Side-chain replacements in a nanobody designed against a DUF3024 protein

The target is a DUF3024 domain-containing protein from Alcaligenaceae, possibly just one domain of it.

Target sequence: MAFSELELARVHRTMASYIARRRPRPEIREQLDIGYSVEGQSVIIHEDRQLYDGSRLLEPIAKATWVKTQKVWKVFWMRADLRWHSYEPLAKTSTLDKVLAGLDADPYGCFWG

Starting nanobody, numbered sequentially rather than by an antibody scheme: EVQLVESGGGLVQAGESLRLSCAASGSITNIELMGWYRQPPGKQREGVAAIVAGGLIKYAESVKGRFAISKANAKNTVYLQMNSLRPEDTAVYYCKVEWNDEEYWGQGTQVTVSS

Predicted complex (target, then binder):
Amino acid sequence: MAFSELELARVHRTMASYIARRRPRPEIREQLDIGYSVEGQSVIIHEDRQLYDGSRLLEPIAKATWVKTQKVWKVFWMRADLRWHSYEPLAKTSTLDKVLAGLDADPYGCFWG
Amino acid sequence: EVQLVESGGGLVQAGESLRLSCAASGSITNIELMGWYRQPPGKQREGVAAIVAGGLIKYAESVKGRFAISKANAKNTVYLQMNSLRPEDTAVYYCKVEWNDEEYWGQGTQVTVSS
């Protein structure tokens, strides 16, 4: 299942704005940056790091999945067992903007800390 | 069903390298996760490295900078390059695949690092 064209355009617009606001200063972006991708009905936020050998490591930070039948976003974080776990404070959230606001707050240090 | 075949384990001295491989059998698409886990002697199984959807990679902190995970998509094969091995890396290493909300595990391959 995937986003419709209209849904995808809204997702990209929202995520582009979020990433622009959240990105580190331009001077350090070669070393460390953030980005997102869309996989099916999920938006995944990642860190983008330059490794010593010059290659890039894209490391998952958060996943938000749109559940069309329930009209909610489900939010996940990557734990030490290398699996996506439901992030209960944002387990059912109506809009992507509210998801992103919750990620910025990050009161338990699950995403950025 | 999915079957996983690991290879590449063995006995090495500290500081040396090993490369593990794991081939997933079957006609499977949209694999959610391919990764490596390990069980040190007397301890619980722990995550080592995984590739998730979108080509994103997560490492355990203890191996970051020393281990590198990669995959050959056409072969449904995942690799673990283990450099600068330490005695504490000694463990049975297991390949895991998550597909269709199910977990599939290999039988494990022993890695032993002597001082």

All the structures and binding outcomes here are computed predictions, with no affinity measurements behind them.

The first step is G54R, and the prediction places it below the reference, meaning the best design so far. The binder's Gly54, in CDR2, only grazes the target's Glu39. An arginine could in principle pair with that acid, but the variant has no reliable pose. The position may need glycine's small size or backbone freedom. The starting design remains the reference.

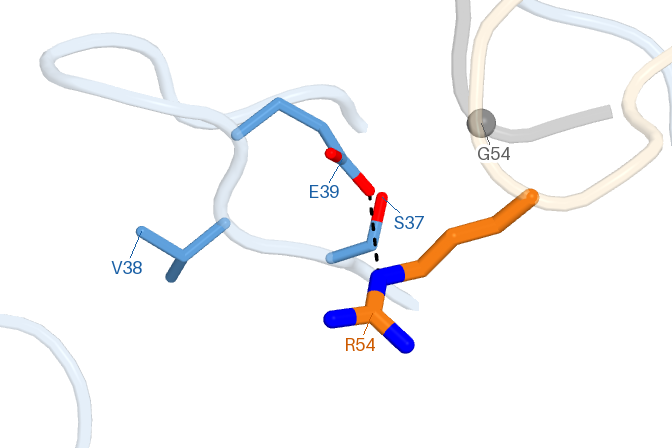
G54R beside target Ser37, Val38 and Glu39, with the old side chain in gray, the new one in orange and target residues in blue. Here and below, any dashes link polar atoms that lie close in one sampled model; the text counts only contacts that most of the models share.

Next, G55Q with L56Y appears to compromise predicted binding. In the binder's CDR2, Gly55 brushes target Leu58, while Leu56 rests on a largely nonpolar patch of target strands made of Ile44, His46, Leu58 and Pro60. Both replacements add bulk, and the model cannot place the variant with confidence. Crowding is plausible, though either change could be responsible, and neither is kept.

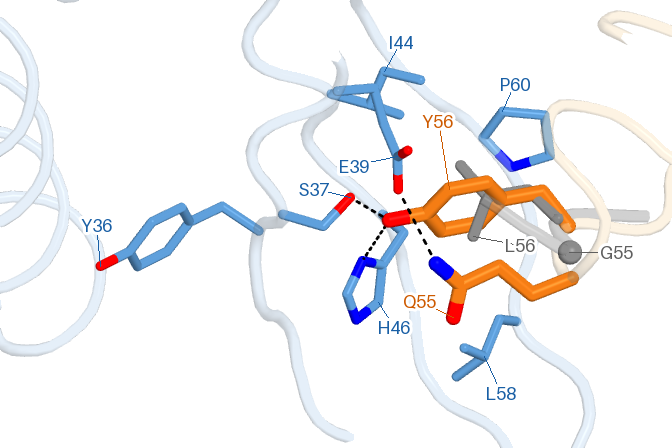
G55Q and L56Y with target Glu39, Ile44, His46, Leu58 and Pro60.

According to the structural model, L33S with L56I greatly decreases binding. The binder's Leu33, in CDR1, makes only light contact with target Leu82, and serine makes that position small and polar. Isoleucine keeps position 56 hydrophobic but moves the branch next to the backbone, which might fit the Ile44 and His46 patch less well. No dependable pose emerges, the two effects cannot be separated, and both leucines stay.

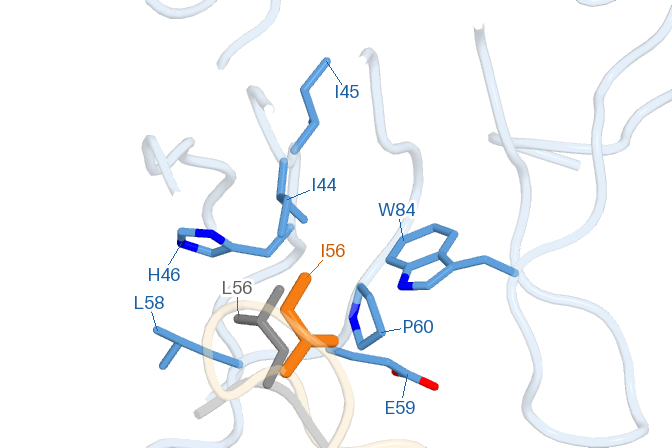
L56I, laid onto the reference's pose, with target Ile44, His46, Leu58 and Pro60.

The K58V variant is predicted to bind far less avidly than the reference. The binder's Lys58, in CDR2, does two jobs: it lies against target Glu59, Pro60, Met78 and Leu82, and its amine forms a salt bridge with Glu59. Valine has neither the reach nor the charge, which probably explains why no convincing complex forms. The lysine stays.

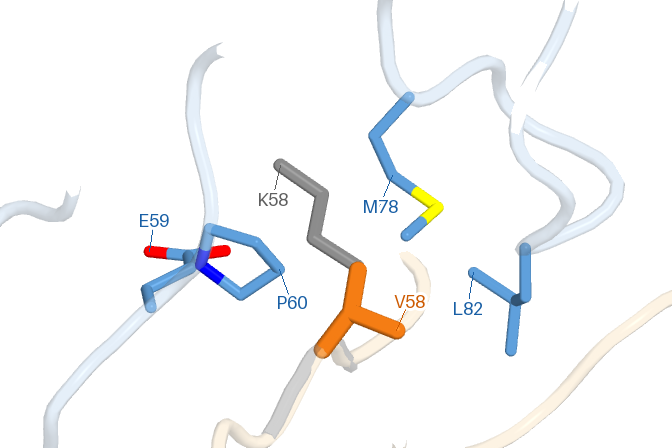
K58V with target Glu59, Pro60, Met78 and Leu82.

What Y59R does to predicted binding is weaken it sharply. The binder's Tyr59, also in CDR2, hardly touches target Leu57 and Leu82, and the arginine variant cannot be positioned reliably. Such faint contacts don't explain so large a loss. The ring may help support the nanobody's own structure, and it is retained.

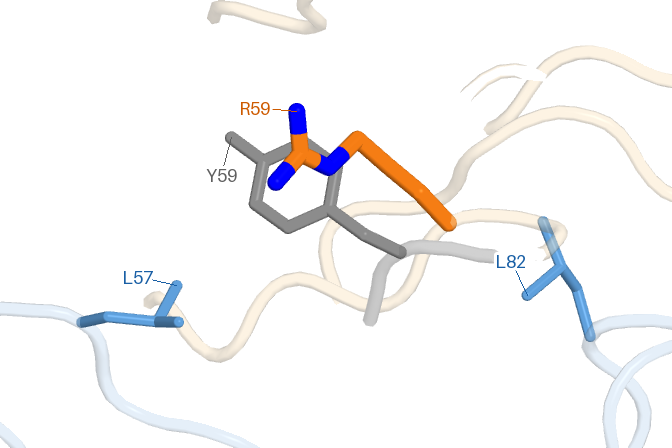
Y59R with target Leu57 and Leu82.

As for I31W, the binder ends up binding better in the model. Neither isoleucine nor tryptophan at this CDR1 position makes a consistent contact with the target, so the interface offers no direct explanation. The large ring could be influencing how the loop sits, but that is a guess. I31W is carried forward in the new reference.

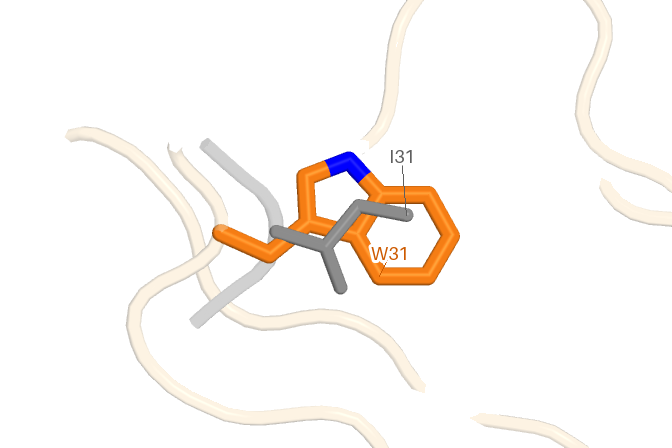
I31W, with no target residue near enough to be drawn.

The prediction for L56P puts it far above the reference. The binder's Leu56 covers target Ile44, His46, Leu58 and Pro60, whereas proline gives up Ile44, keeps the others and adds Glu59. Elsewhere, binder Leu33 comes to rest on target Trp84, and binder Glu98 loses its salt bridge with target Arg83.

Proline offers a compact nonpolar surface and restricts the backbone. It may therefore hold CDR2 in a shape that suits the target strand next to it, where binder Ile57 hydrogen bonds backbone to backbone with target Leu58. L56P joins the reference.

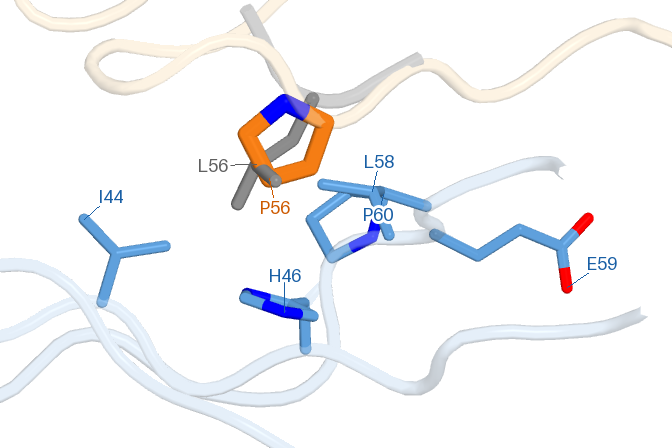
L56P with target Ile44, His46, Leu58, Glu59 and Pro60.

In the calculations, E98Q with E103D appears to boost binding substantially. Both are in the binder's CDR3. Glu98 by now only skims target Arg83 and Trp84, while Gln98 packs against both and hydrogen bonds to the Trp84 backbone. Asp103 keeps the salt bridge that Glu103 makes with Arg83 and also packs against that arginine. In addition, binder Asp101 gains a salt bridge and a backbone hydrogen bond to Arg83, and binder Leu33 reaches target Met78.

Glutamine can donate a hydrogen bond where glutamate cannot, and the shorter aspartate may let the loop close more snugly around Arg83. The gain belongs to the pair, and both are carried forward.

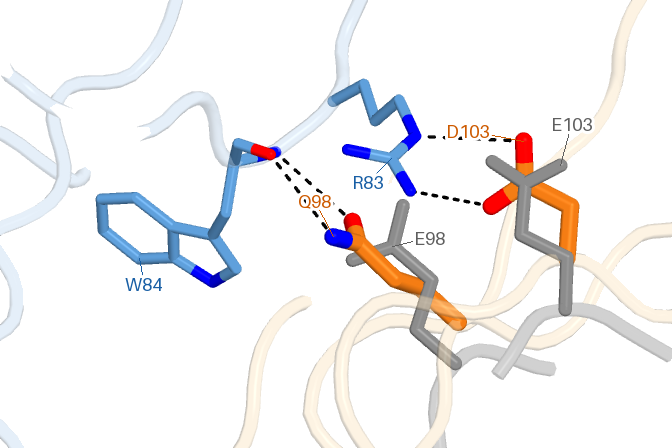
E98Q and E103D with target Arg83 and Trp84.

The model has D103N decreasing binding to the target. Asparagine is about the size of aspartate but uncharged, and at this binder position it loses both the salt bridge and the packing with target Arg83. Binder Glu32 also loses its salt bridge with target Lys63, and binder Leu33 leaves target Met78 and Trp84. The negative charge seems to help seat more than its own loop, so Asp103 stays.

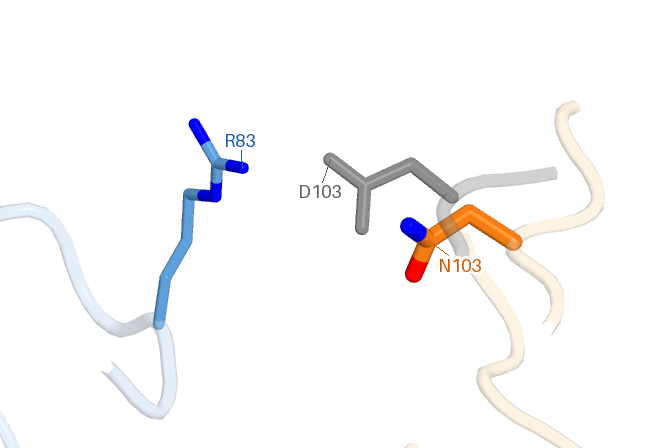
D103N with target Arg83.

The K58E variant is expected to bind much more weakly than the reference. At this point the binder's Lys58 lies on target Pro60, Met78 and Leu82, without its earlier salt bridge. Glutamate shortens the nonpolar stretch and brings a negative charge near target Glu59, and no trustworthy pose results. Taken with K58V, this suggests that lysine's long, flexible chain matters here, so it is kept.

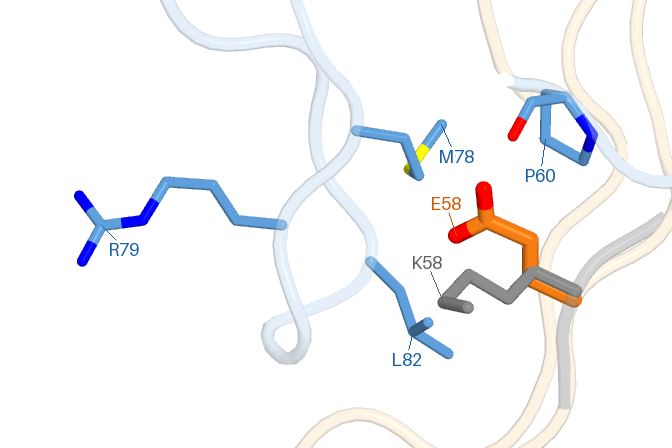
K58E, laid onto the reference's pose, with target Pro60, Met78, Arg79 and Leu82.

The computed effect of D103G is to weaken binding severely. With no side chain, binder position 103 has no lasting contact with target Arg83. The binder's framework Tyr37 now packs on that arginine, but binder Leu33 and Lys58 lose target Met78, and binder Ala50 loses target Leu82. Glycine fares worse than asparagine, perhaps because it loosens CDR3 as well as removing the charge. The reference is unchanged.

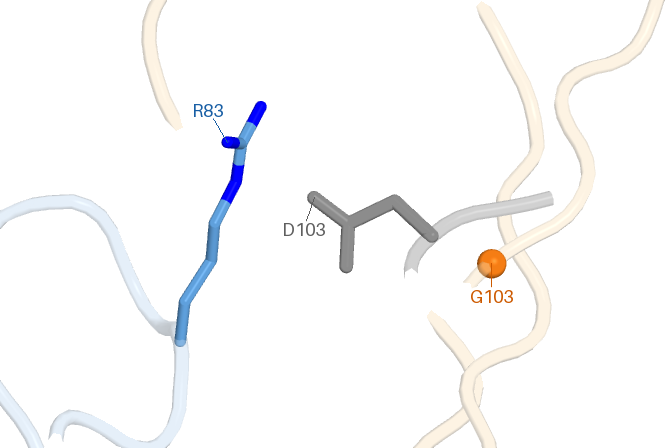
D103G with target Arg83.

With K96E, the binder ends up with far worse predicted binding. The binder's Lys96, in CDR3, sits close to the likewise positive target Arg83, and glutamate turns that into a salt bridge with packing. However, the whole pose shifts. Binder Glu32 hydrogen bonds to target Ser42, Tyr37 meets Arg83 and Lys58 pairs with Glu59, while binder Ala50, Val52 and Pro56 lose target Leu82, Trp84 and His46, respectively. The new polar contacts apparently fail to pay for the lost CDR2 packing, and Lys96 stays.

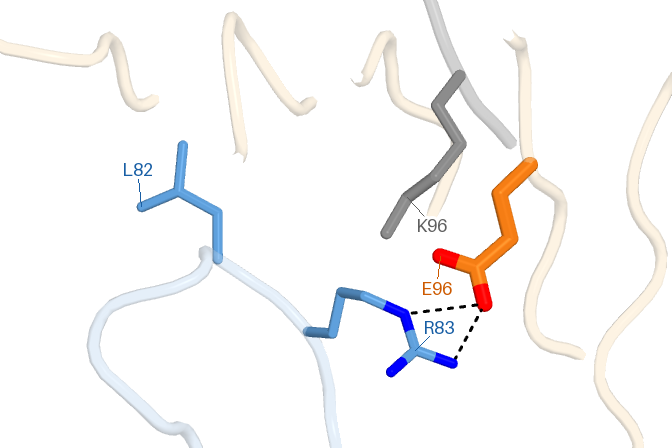
K96E with target Leu82 and Arg83.

V52W comes out far below the reference in the prediction. The binder's Val52, in CDR2, fits against target Pro60 and Trp84, a nonpolar spot that suits a small branched side chain. With tryptophan, the model finds no pose it can support. The likeliest reading is that the indole is too large for the space, and valine is retained.

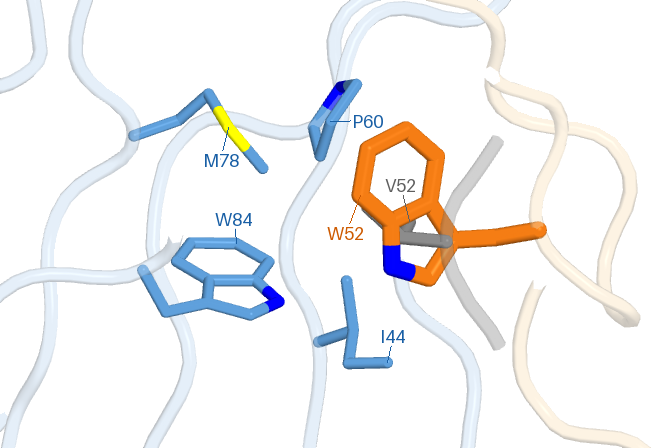
V52W with target Ile44, Pro60, Met78 and Trp84.

Tried on the current reference, G54R appears to compromise predicted binding heavily. The binder's Gly54 lightly touches target Ser37 and Glu39, and this time the arginine packs on both and forms a salt bridge with Glu39. These added contacts don't account for the drop. Since the replacement loses in both backgrounds, the cost may lie in the CDR2 backbone, where glycine allows angles that other residues find strained. Gly54 stays.

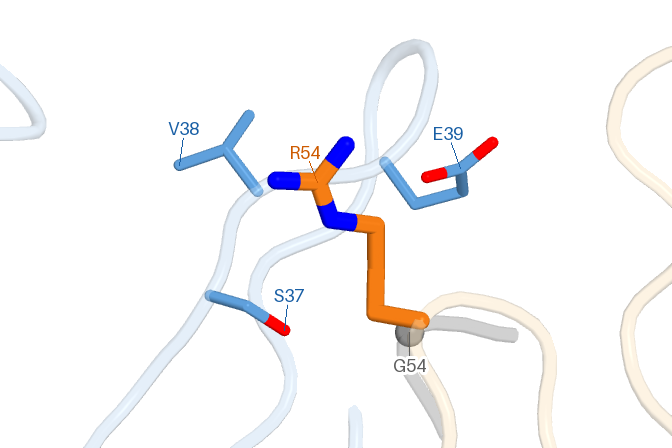
G54R with target Ser37, Val38 and Glu39.

According to the model, K96V decreases binding by a wide margin. Valine removes the binder's like charge near target Arg83 and scarcely touches that residue. Binder Tyr37 gives up its packing and backbone hydrogen bond with target Leu82, moving to the Asp81 loop residue and to Arg83, and binder Leu33 loses target Met78.

Both reversing and removing the charge at position 96 thus do harm in the model. Lys96 may be organizing its binder neighbors, including Tyr37 and the CDR3 acids, and it remains in place.

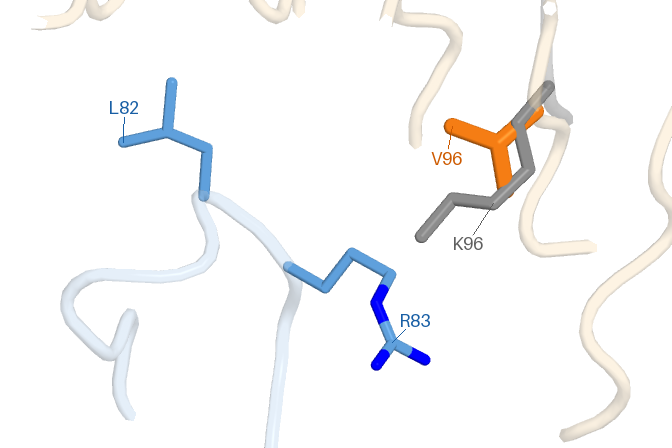
K96V with target Leu82 and Arg83.

The L33I variant is predicted to bind less avidly than the reference. The binder's Leu33 lies against target Met78, Arg83 and Trp84, and isoleucine keeps the last two but misses Met78. Binder Gln98 also stops packing on Trp84, and Asp103 on Arg83. The two side chains are the same size and similarly hydrophobic, so the difference probably comes from where they branch. Leucine is kept.

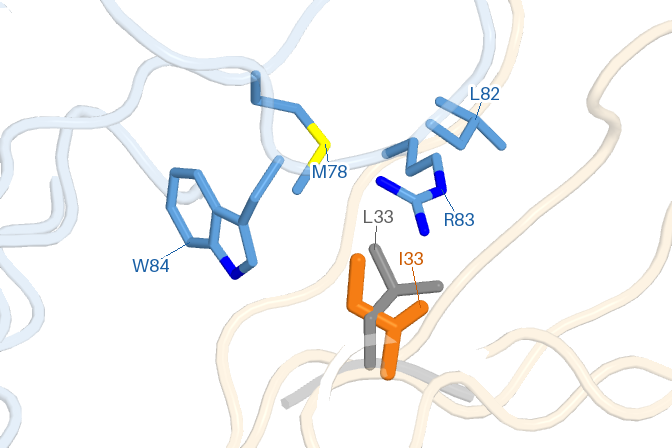
L33I with target Met78, Leu82, Arg83 and Trp84.

What I57T does to modelled binding is leave it about as it is. The binder's Ile57, in CDR2, packs on target Leu57 and makes the main-chain hydrogen bond with target Leu58. Threonine loses the packing but preserves the bond. Both residues are beta-branched and comfortable in an extended strand, which suggests that backbone geometry counts for more here than side-chain contact. With no gain, the reference keeps isoleucine.

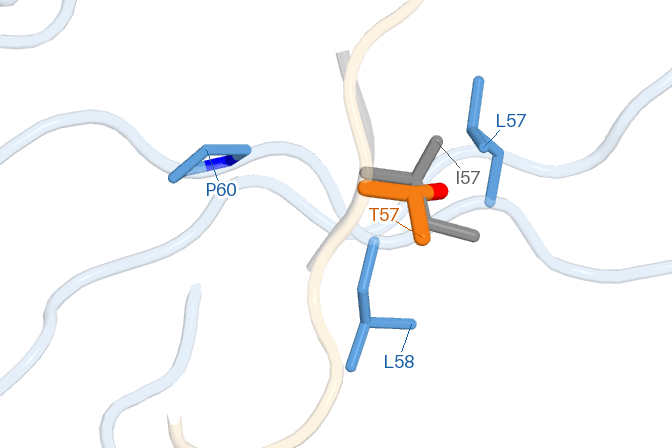
I57T with target Leu57, Leu58 and Pro60.

As for I57N with D101E, predicted binding ends up much worse. Binder Asn57 only brushes target Leu58 and Pro60, losing both the Leu57 packing and the main-chain bond. In CDR3, Glu101 keeps the backbone hydrogen bond to target Arg83, but the longer side chain trades the Arg83 salt bridge for one with Lys74 and packs on Phe76.

Binder Gly54 gains a backbone hydrogen bond to target Ser37, and Lys58 pairs with Glu59, while binder Glu32, Leu33 and Ala53 lose target Lys63, Met78 and Glu39, respectively. Either the broken strand pairing or the weaker hold on Arg83 could be the cause, and neither replacement is kept.

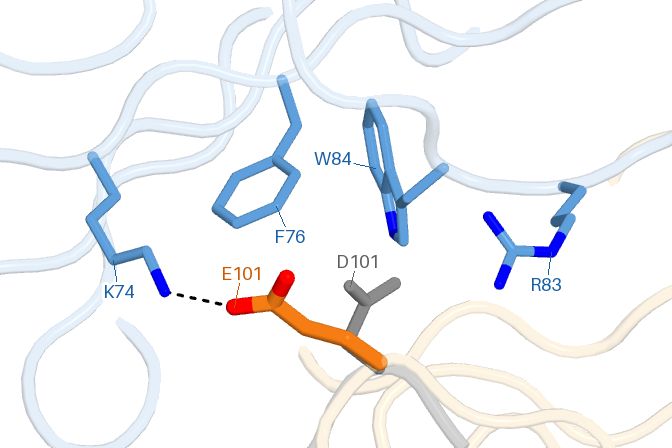
D101E with target Lys74, Phe76, Arg83 and Trp84.

The prediction places P56I with K58R far below the reference. Binder Ile56 still touches target His46, Leu58 and Pro60, but not Glu59. Binder Arg58 forms a salt bridge with Glu59 and keeps Pro60, yet loses lysine's packing on Met78 and Leu82. Binder Asp101 picks up target Phe76, and the main-chain bond between binder Ile57 and target Leu58 disappears. CDR2 seems to have slipped from its fit along the strand, though the loss can't be assigned to one replacement. Both are dropped.

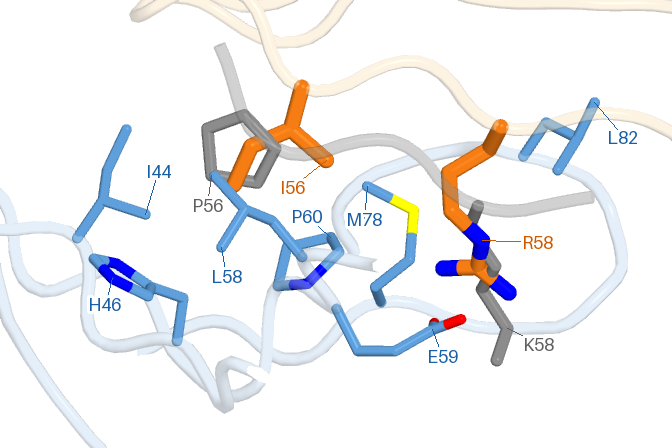
P56I and K58R with target His46, Leu58, Glu59, Pro60, Met78 and Leu82.

The best design overall carries I31W, L56P, E98Q and E103D. It is predicted to bind far better than the starting nanobody, and its interface is modelled with confidence.

Final sequence: EVQLVESGGGLVQAGESLRLSCAASGSITNWELMGWYRQPPGKQREGVAAIVAGGPIKYAESVKGRFAISKANAKNTVYLQMNSLRPEDTAVYYCKVQWNDEDYWGQGTQVTVSS

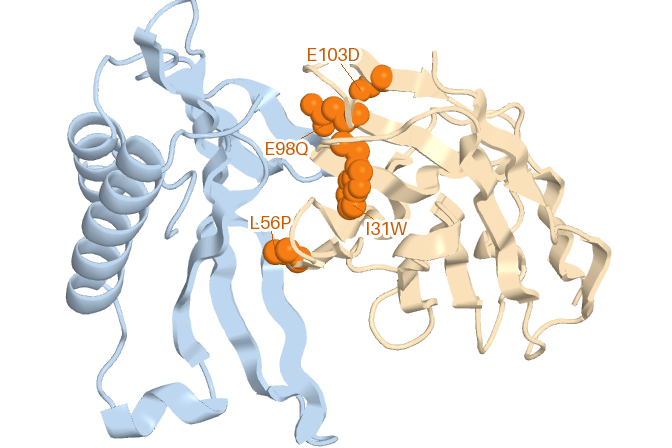
The final complex, with the target in pale blue, the binder in pale orange and the side chains that differ from the start as orange spheres.

The predictions favor a binder that holds two neighboring areas of this target. Along the target strand from Leu57 to Pro60, they favor proline at binder position 56 and a backbone hydrogen bond from position 57, where isoleucine and threonine both serve. Lysine suits position 58, with its chain lying across target Pro60, Met78 and Leu82. Nearby, the preferred binder residues are a small hydrophobic Val52 against target Pro60 and Trp84, and glycine at 54.

Around target Arg83 and Trp84, the predictions favor short acids at binder positions 101 and 103, a neutral hydrogen-bonding glutamine at 98, and leucine at 33 reaching to target Met78. Binder Tyr37 and Ala50 on target Leu82, Ala53 on Glu39, and Glu32 paired with Lys63 complete the interface. Binder Trp31, Tyr59 and Lys96 are also favored, although direct contacts don't explain why.

The changes to avoid, on these predictions, are added bulk at binder positions 52 and 54, loss of the charge at 103, and anything that disturbs the strand pairing or the packing on target Met78 and Leu82. A new salt bridge is not enough reason for a replacement, since the variants with G54R, K96E and K58R each gain one and are still predicted to bind much worse.